Q: The target is an XdhC family protein from Nannocystis: MSRRLSLSTANLAIFTAVTAVLDGVDRRSAALATVIARTGSAPQVIGARLLLHDDGQLRGTVGGGAIEAQVLAACRAVLDDRLPRRIAAHLVRDLGMCCGGSMEVFIEHLEPPRAEAHA

The starting nanobody, numbered sequentially along its chain, is: QVQLVESGGGLAKPGGSLRLSCVATGTISNINQMGWYRQAPGKDRELVAEILRSGRPYYADSVKGRFTISRDDAKNAVYLQMSDLKSEDTAVYYCNIVILKRSGYDYIVFPYWGQGTRVTVSS

Here is the predicted structure of the unmutated complex.
């Protein structure tokens, strides 16, 4: 991953939140979405990210609009079943949207270290 | 194909109740999310409530404590119990479902929308 393309002020906040989940400081789980490929008129650059916590808190963006709604729906599915997914998200012509842009987005589940079995 | 059939809209007085129903038909094996959106005249469509496959609900702040969403996976149905209705709840309510289908190594997101059912809350 290129440091220059994937780091920004928004990505710094996302990586900070990711670290907090993975080391157990934040006890919420999350879904992390990363744009890994794009074609056509897709709205974001490769390496753009969003993070959706299991309480609905959202950080970052992958471009907004209908394509981001598809990514967020997939993030909620990942939060629900904890299975990672690679999503082909497309600009659809429904609701007056046009153009054949697409993004490939990898979505992974993040959760804090397991709690004690006898809690 | 997938078709959504909505029912239960209509006229209510402030403080009243309505129950919206939506049944998805067609070849459907897994629905990831089911929910309700609404659109008032001159406004953008907004999420009202959504329920995940696990049964976990989400609500817009404006309806928390007044509306209850539920789903029946045996019937591929989603319901919105609306209580303590207010004039600002007046809108066309749209049923929405999202299905994730595997295609090779990828999943494709398929949203489906109903035609809408009108809810009017007035004295």

A: Each effect described here rests on how a computed structure is rated, so neither structures nor outcomes are measured.

Q: The first round changes the nanobody's CDR3 with Tyr105Glu, Tyr107Leu and Val109Leu. Tyr105 grazes target Arg86, Tyr107 lies against target Arg85 and pairs its backbone with Arg86 and Ala88, and Val109 meets target Gln70. What happens?

A: Predicted affinity is much lower, and the nanobody has no reliable placement. No single change can be blamed.

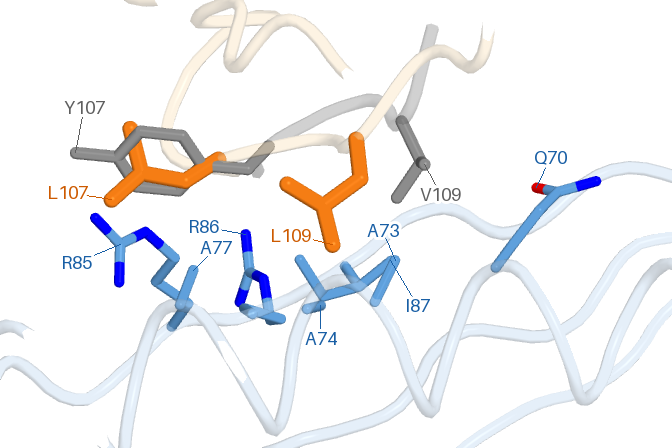
Val109Leu and Tyr107Leu overlaid on the earlier pose near target Gln70, Arg85 and Arg86, with old side chains gray, new ones orange and target residues blue. Each close-up shows one of several predicted models, with close polar atoms joined by dashes; a bond that most other predictions lack is treated as absent in the text.

Q: What about Asp106Arg? This CDR3 aspartate contacts target Ala88 and forms a salt bridge with Arg86, close to the like charge of Glu104.

A: It is computed to be favorable and joins the running best. Arginine keeps those neighbors and bridges to Glu104 instead, probably helping by turning repulsion into attraction.

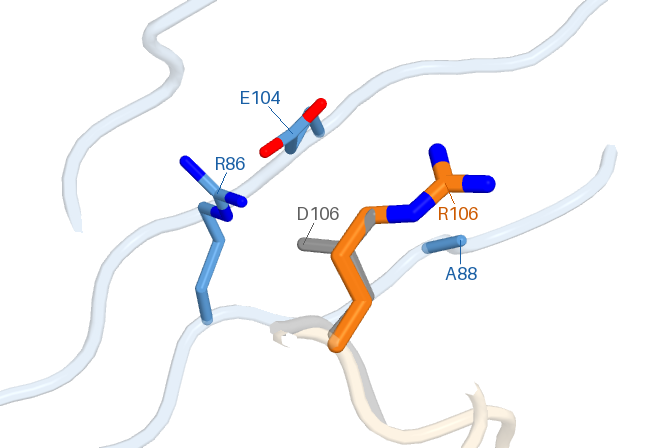
Asp106Arg with target Arg86, Ala88 and Glu104.

Q: In CDR1, Gln33 hydrogen-bonds to the backbone of target Ala73. How does Gln33Asp fare?

A: It is computed to be strongly unfavorable, leaving the binding mode uncertain. Aspartate cannot donate a hydrogen bond to a backbone carbonyl, which may explain this.

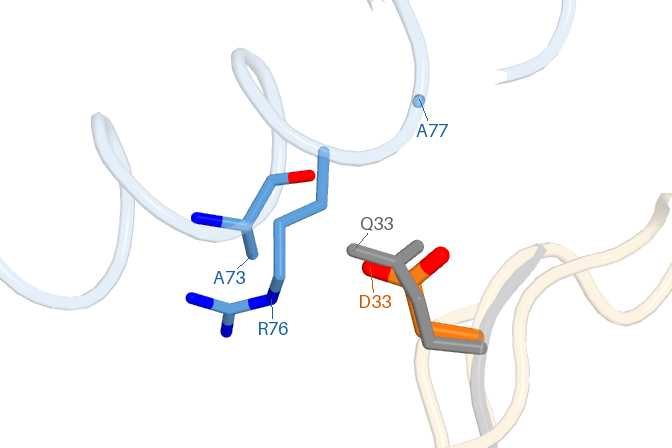
Gln33Asp overlaid on the earlier pose beside target Ala73, Arg76 and Ala77.

Q: And Pro111Met, at a CDR3 position with no consistent target contact?

A: Predicted affinity is higher, and the change is kept. Methionine reaches Ala69 and Gln70 on the target helix. The added packing plausibly outweighs the loss of a backbone hydrogen bond from nanobody Ser54 to target Asp80.

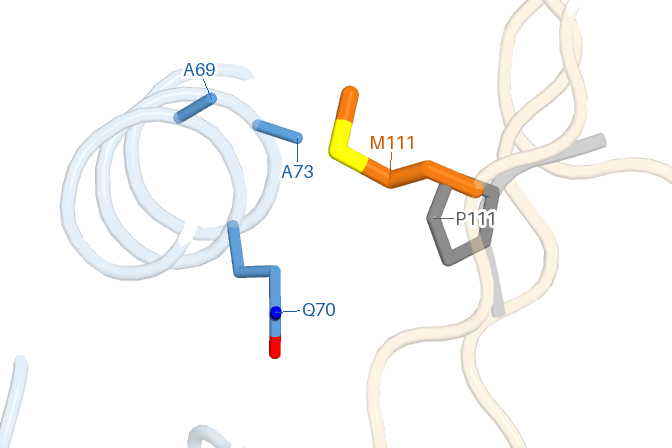
Pro111Met with target Ala69, Gln70 and Ala73.

Q: Leu100, also in CDR3, rests against target Ala74. What does Leu100Arg do?

A: Predicted affinity is far lower, and no trustworthy pose emerges. A charge probably suits this nonpolar spot poorly, especially near target Arg85.

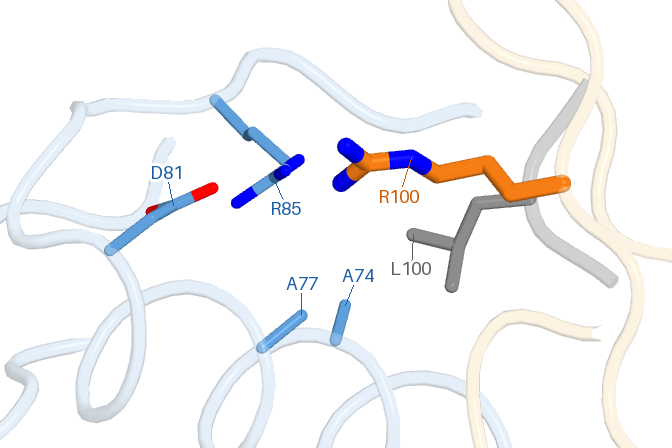
Leu100Arg overlaid on the earlier pose near target Ala74, Ala77 and Arg85.

Q: Does Tyr105Gln matter, given the tyrosine's faint contact with target Arg86?

A: Predicted affinity is about the same, so the running best stands. Glutamine also just brushes Arg86, suggesting that the ring contributes little. Nanobody Arg106 now sits near that like-charged arginine.

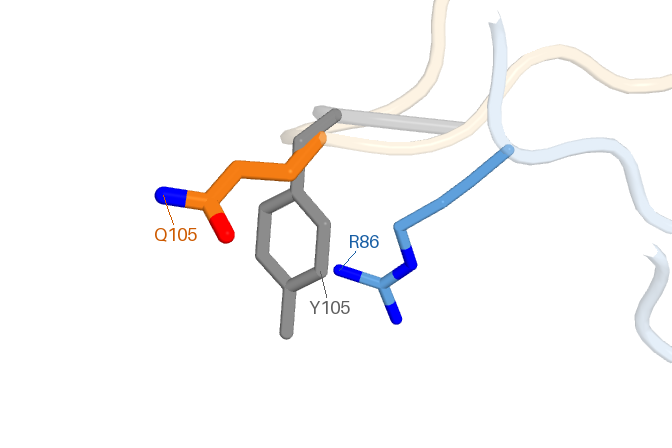
Tyr105Gln beside target Arg86.

Q: The next round combines Leu100Phe, Tyr105Ser and Arg106Ile. Leu100 touches target Ala74, Tyr105 skims target Arg86, and Arg106 lies against Arg86 while bridging to Glu104. What is the result?

A: The set is computed to be favorable and becomes the running best. Phe100 covers target Ala74 and Ala77, Ser105 hydrogen-bonds to Arg86, and Ile106 nestles against Arg86, Ile87, Ala88 and Glu104. Nanobody Arg56 gains a hydrogen bond to the backbone of target Leu79, while nanobody Leu52 leaves target Arg76. Broader packing may compensate for the salt bridge, but the changes cannot be credited separately.

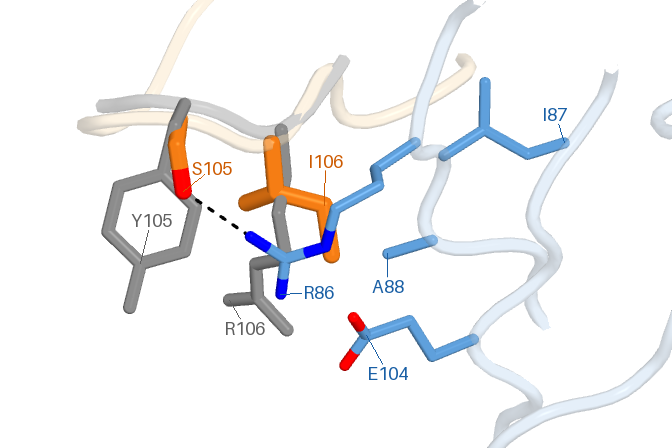
Arg106Ile and Tyr105Ser with target Arg86, Ile87, Ala88 and Glu104.

Q: How about Phe100Leu, Val109Ile and Phe110Arg together? Phe100 covers target Ala74 and Ala77, Val109 contacts target Gln70 and Ile87 and pairs backbones with Ala88, and Phe110 has no regular partner.

A: Predicted affinity is lower. On the target, Leu100 meets Arg85 instead of the alanines, Ile109 touches Gln70 and Ala89 but loses the backbone pairing, and Arg110 hardly reaches Asp94. Either loss could matter, though neither is isolated.

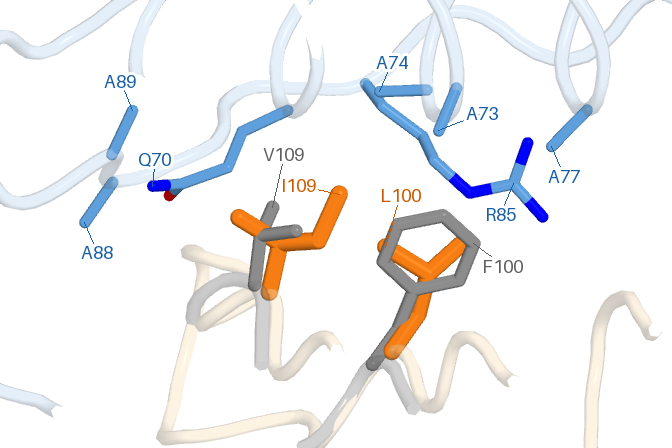
Val109Ile and Phe100Leu near target Gln70, Ala74, Ala77, Arg85 and Ala88.

Q: In CDR2, Tyr58 leans on target Arg76. What comes of Tyr58Trp?

A: It is computed to be neutral and is not kept. Tryptophan spreads across target Leu52, Asp54, Gly56, Arg76 and Leu79. The contacts do not explain why this brings no gain.

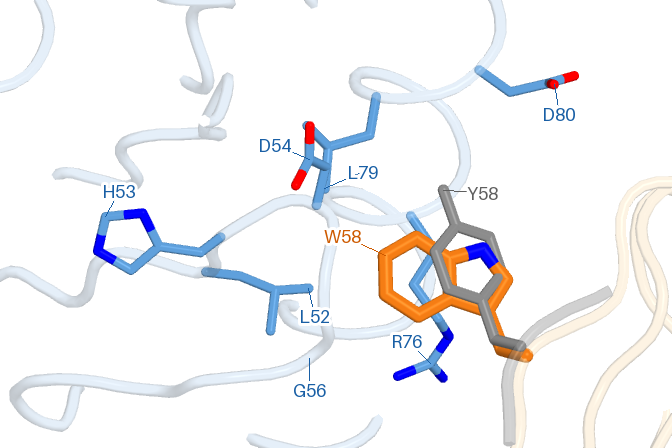
Tyr58Trp with target Leu52, Asp54, Gly56, Arg76 and Leu79.

Q: Now come Leu52Tyr, Val98Ile and Tyr107Arg. Nanobody Leu52 touches target Asp80, Val98 touches target Ala73, and Tyr107 lies along target Arg85 with backbone bonds to Arg86 and Ala88. How do they do?

A: Together they are computed to be highly unfavorable, with no dependable placement. Crowding at the helix or repulsion from Arg85 is possible, but the cause is unresolved.

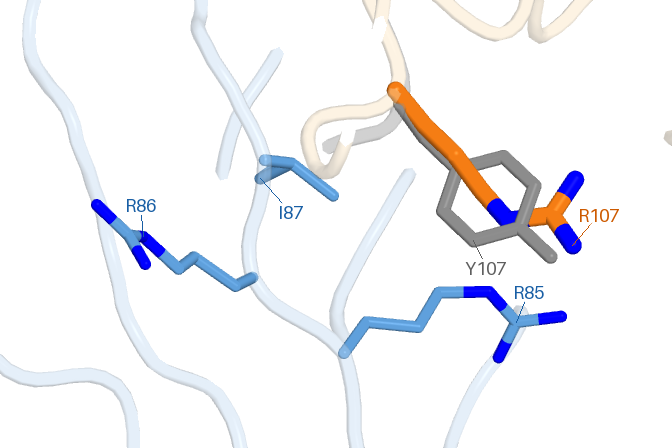
Tyr107Arg near target Arg85, Arg86 and Ile87.

Q: What if Tyr107Lys alone replaces that ring beside target Arg85?

A: Predicted affinity is essentially unchanged, and tyrosine stays. Lysine puts a like charge near Arg85 but preserves the backbone bonds to target Arg86 and Ala88. The backbone seems to matter most here, so charge alone is a doubtful explanation for the previous round.

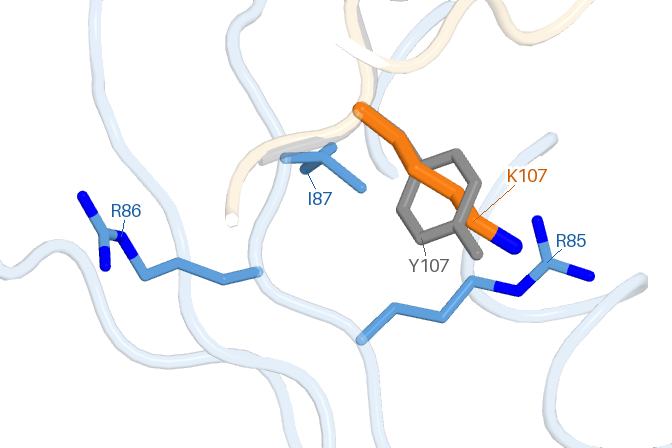
Tyr107Lys with target Arg85, Arg86 and Ile87.

Q: How does Gln33Asp fare in the present running best, where glutamine still bonds to the backbone of target Ala73?

A: Predicted affinity is lower. This time a pose holds, but aspartate only grazes Ala73 and the hydrogen bond is gone, consistent with a need for a donor.

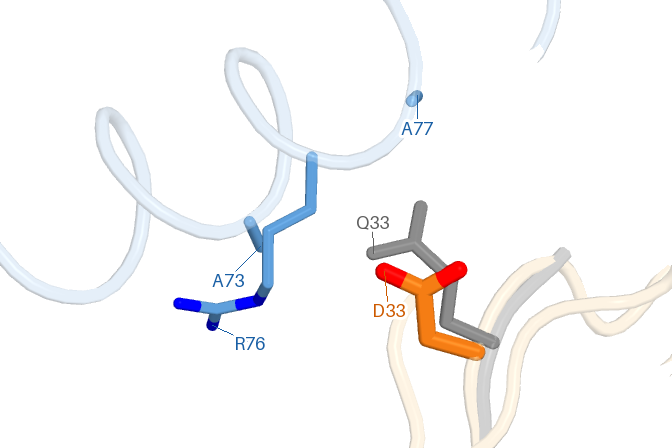
Gln33Asp beside target Ala73, Arg76 and Ala77.

Q: And Phe110Tyr, where the CDR3 ring makes no lasting target contact?

A: The change is computed to be neutral and is left out. Tyrosine finds no steady partner either, so its hydroxyl apparently adds nothing.

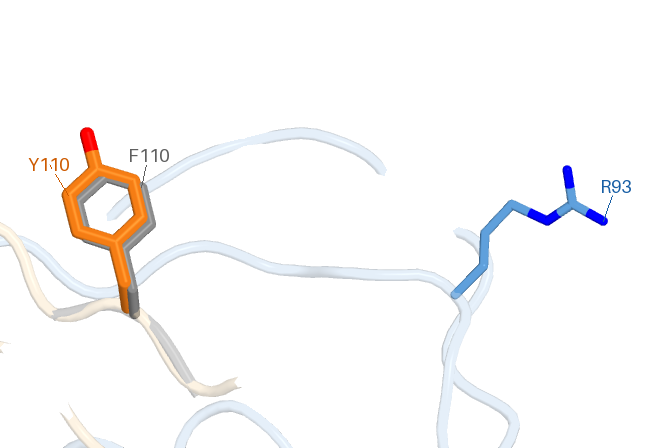
Phe110Tyr near target Arg93.

Q: Lys101 in CDR3 also stays clear of the target. What does Lys101Ala do?

A: Predicted affinity holds level, and lysine remains. Alanine is equally detached, as expected for a position outside the interface.

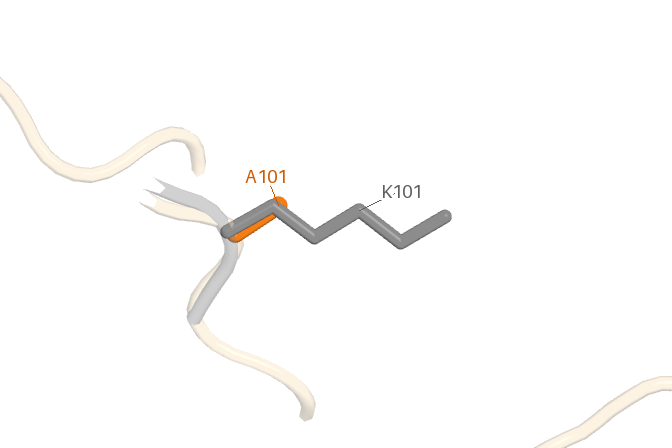
Lys101Ala, with no target residue close enough to be drawn.

Q: Ser54 in CDR2 hydrogen-bonds to target Asp80. What about Ser54Lys?

A: There is little difference in predicted affinity, so serine stays. Lysine scarcely touches Asp80 and forms no salt bridge. The serine's bond appears dispensable, perhaps because other nanobody residues also contact Asp80.

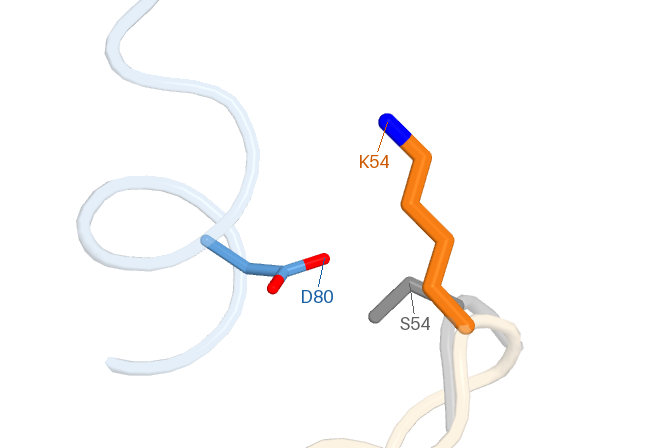
Ser54Lys beside target Asp80.

Q: Glu50 in CDR2 lies against target Arg76 and forms a salt bridge with it. What follows from Glu50Ser?

A: It is computed to be roughly neutral and is not adopted. Serine hardly reaches Arg76, but nanobody Gln33 now hydrogen-bonds to that arginine and presses on target Ala73, while nanobody Leu52 moves against Arg76. These contacts may offset the missing bridge.

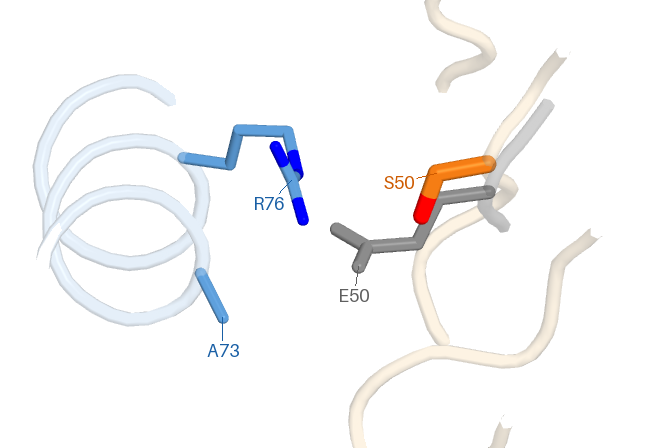
Glu50Ser with target Ala73 and Arg76.

Q: What happens with Phe100Ser, at the ring covering target Ala74 and Ala77?

A: Predicted affinity is much lower. Serine hydrogen-bonds to target Arg85, and the pose shifts. Nanobody Ile106 picks up target Pro84, Arg85 and Phe106, while nanobody Arg56, Val98 and Ser105 lose their holds on target Leu79, Ala73 and Arg86, respectively. Nonpolar bulk at position 100 probably helps seat the whole interface.

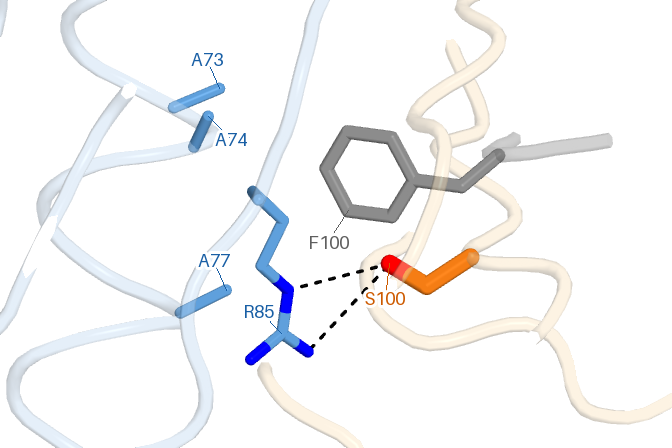
Phe100Ser with target Ala73, Ala74, Ala77 and Arg85.

Q: And Gln33Asn, shortening the side chain that bonds to the backbone of target Ala73?

A: Predicted affinity is about the same, and glutamine is retained. Asparagine keeps the bond, while nanobody Leu52 regains target Arg76 and Ser54 regains its backbone bond to target Asp80. Since asparagine is aspartate's size, the neutral amide seems more important than length.

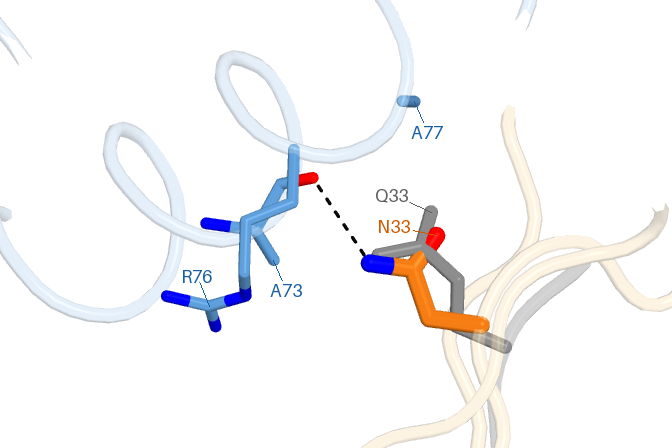
Gln33Asn beside target Ala73, Arg76 and Ala77.

Q: Which design is best overall?

A: It is the one carrying Leu100Phe, Tyr105Ser, Asp106Ile and Pro111Met. Its predicted affinity is far higher than at the start, and its interface is modelled with confidence.

Its sequence is: QVQLVESGGGLAKPGGSLRLSCVATGTISNINQMGWYRQAPGKDRELVAEILRSGRPYYADSVKGRFTISRDDAKNAVYLQMSDLKSEDTAVYYCNIVIFKRSGSIYIVFMYWGQGTRVTVSS

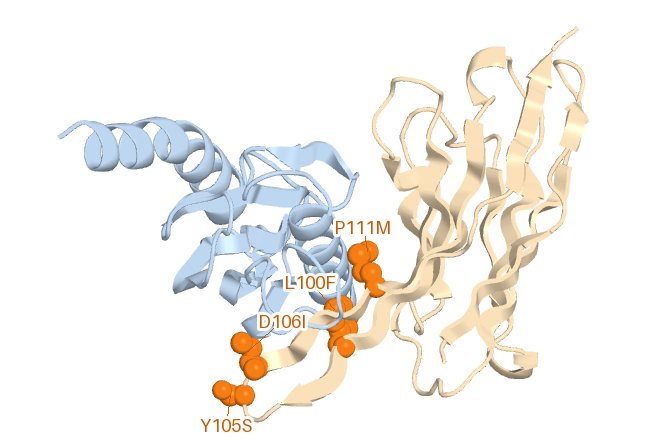
The final complex, with the target pale blue, the nanobody pale orange and side chains that differ from the start as orange spheres.

Q: What does this target want from a binder?

A: The predictions favor nonpolar cover along the target helix: nanobody Phe100 over Ala74 and Ala77, Val98 on Ala73, and Met111 against Ala69 and Gln70. Position 33 does best with an amide that bonds to the backbone of target Ala73.

Along the target strand, they favor backbone pairing from nanobody positions 107 and 109 to Arg86 and Ala88. Position 106 suits arginine or, alongside Phe100 and Ser105, isoleucine. CDR2 meets target Arg76, Leu79 and Asp80, but single changes at 50, 54 and 58 make little predicted difference, as do those at 101, 105, 107 and 110.

They disfavor aspartate at 33 or 106, arginine or serine at 100, and probably anything that disturbs the backbone pairing.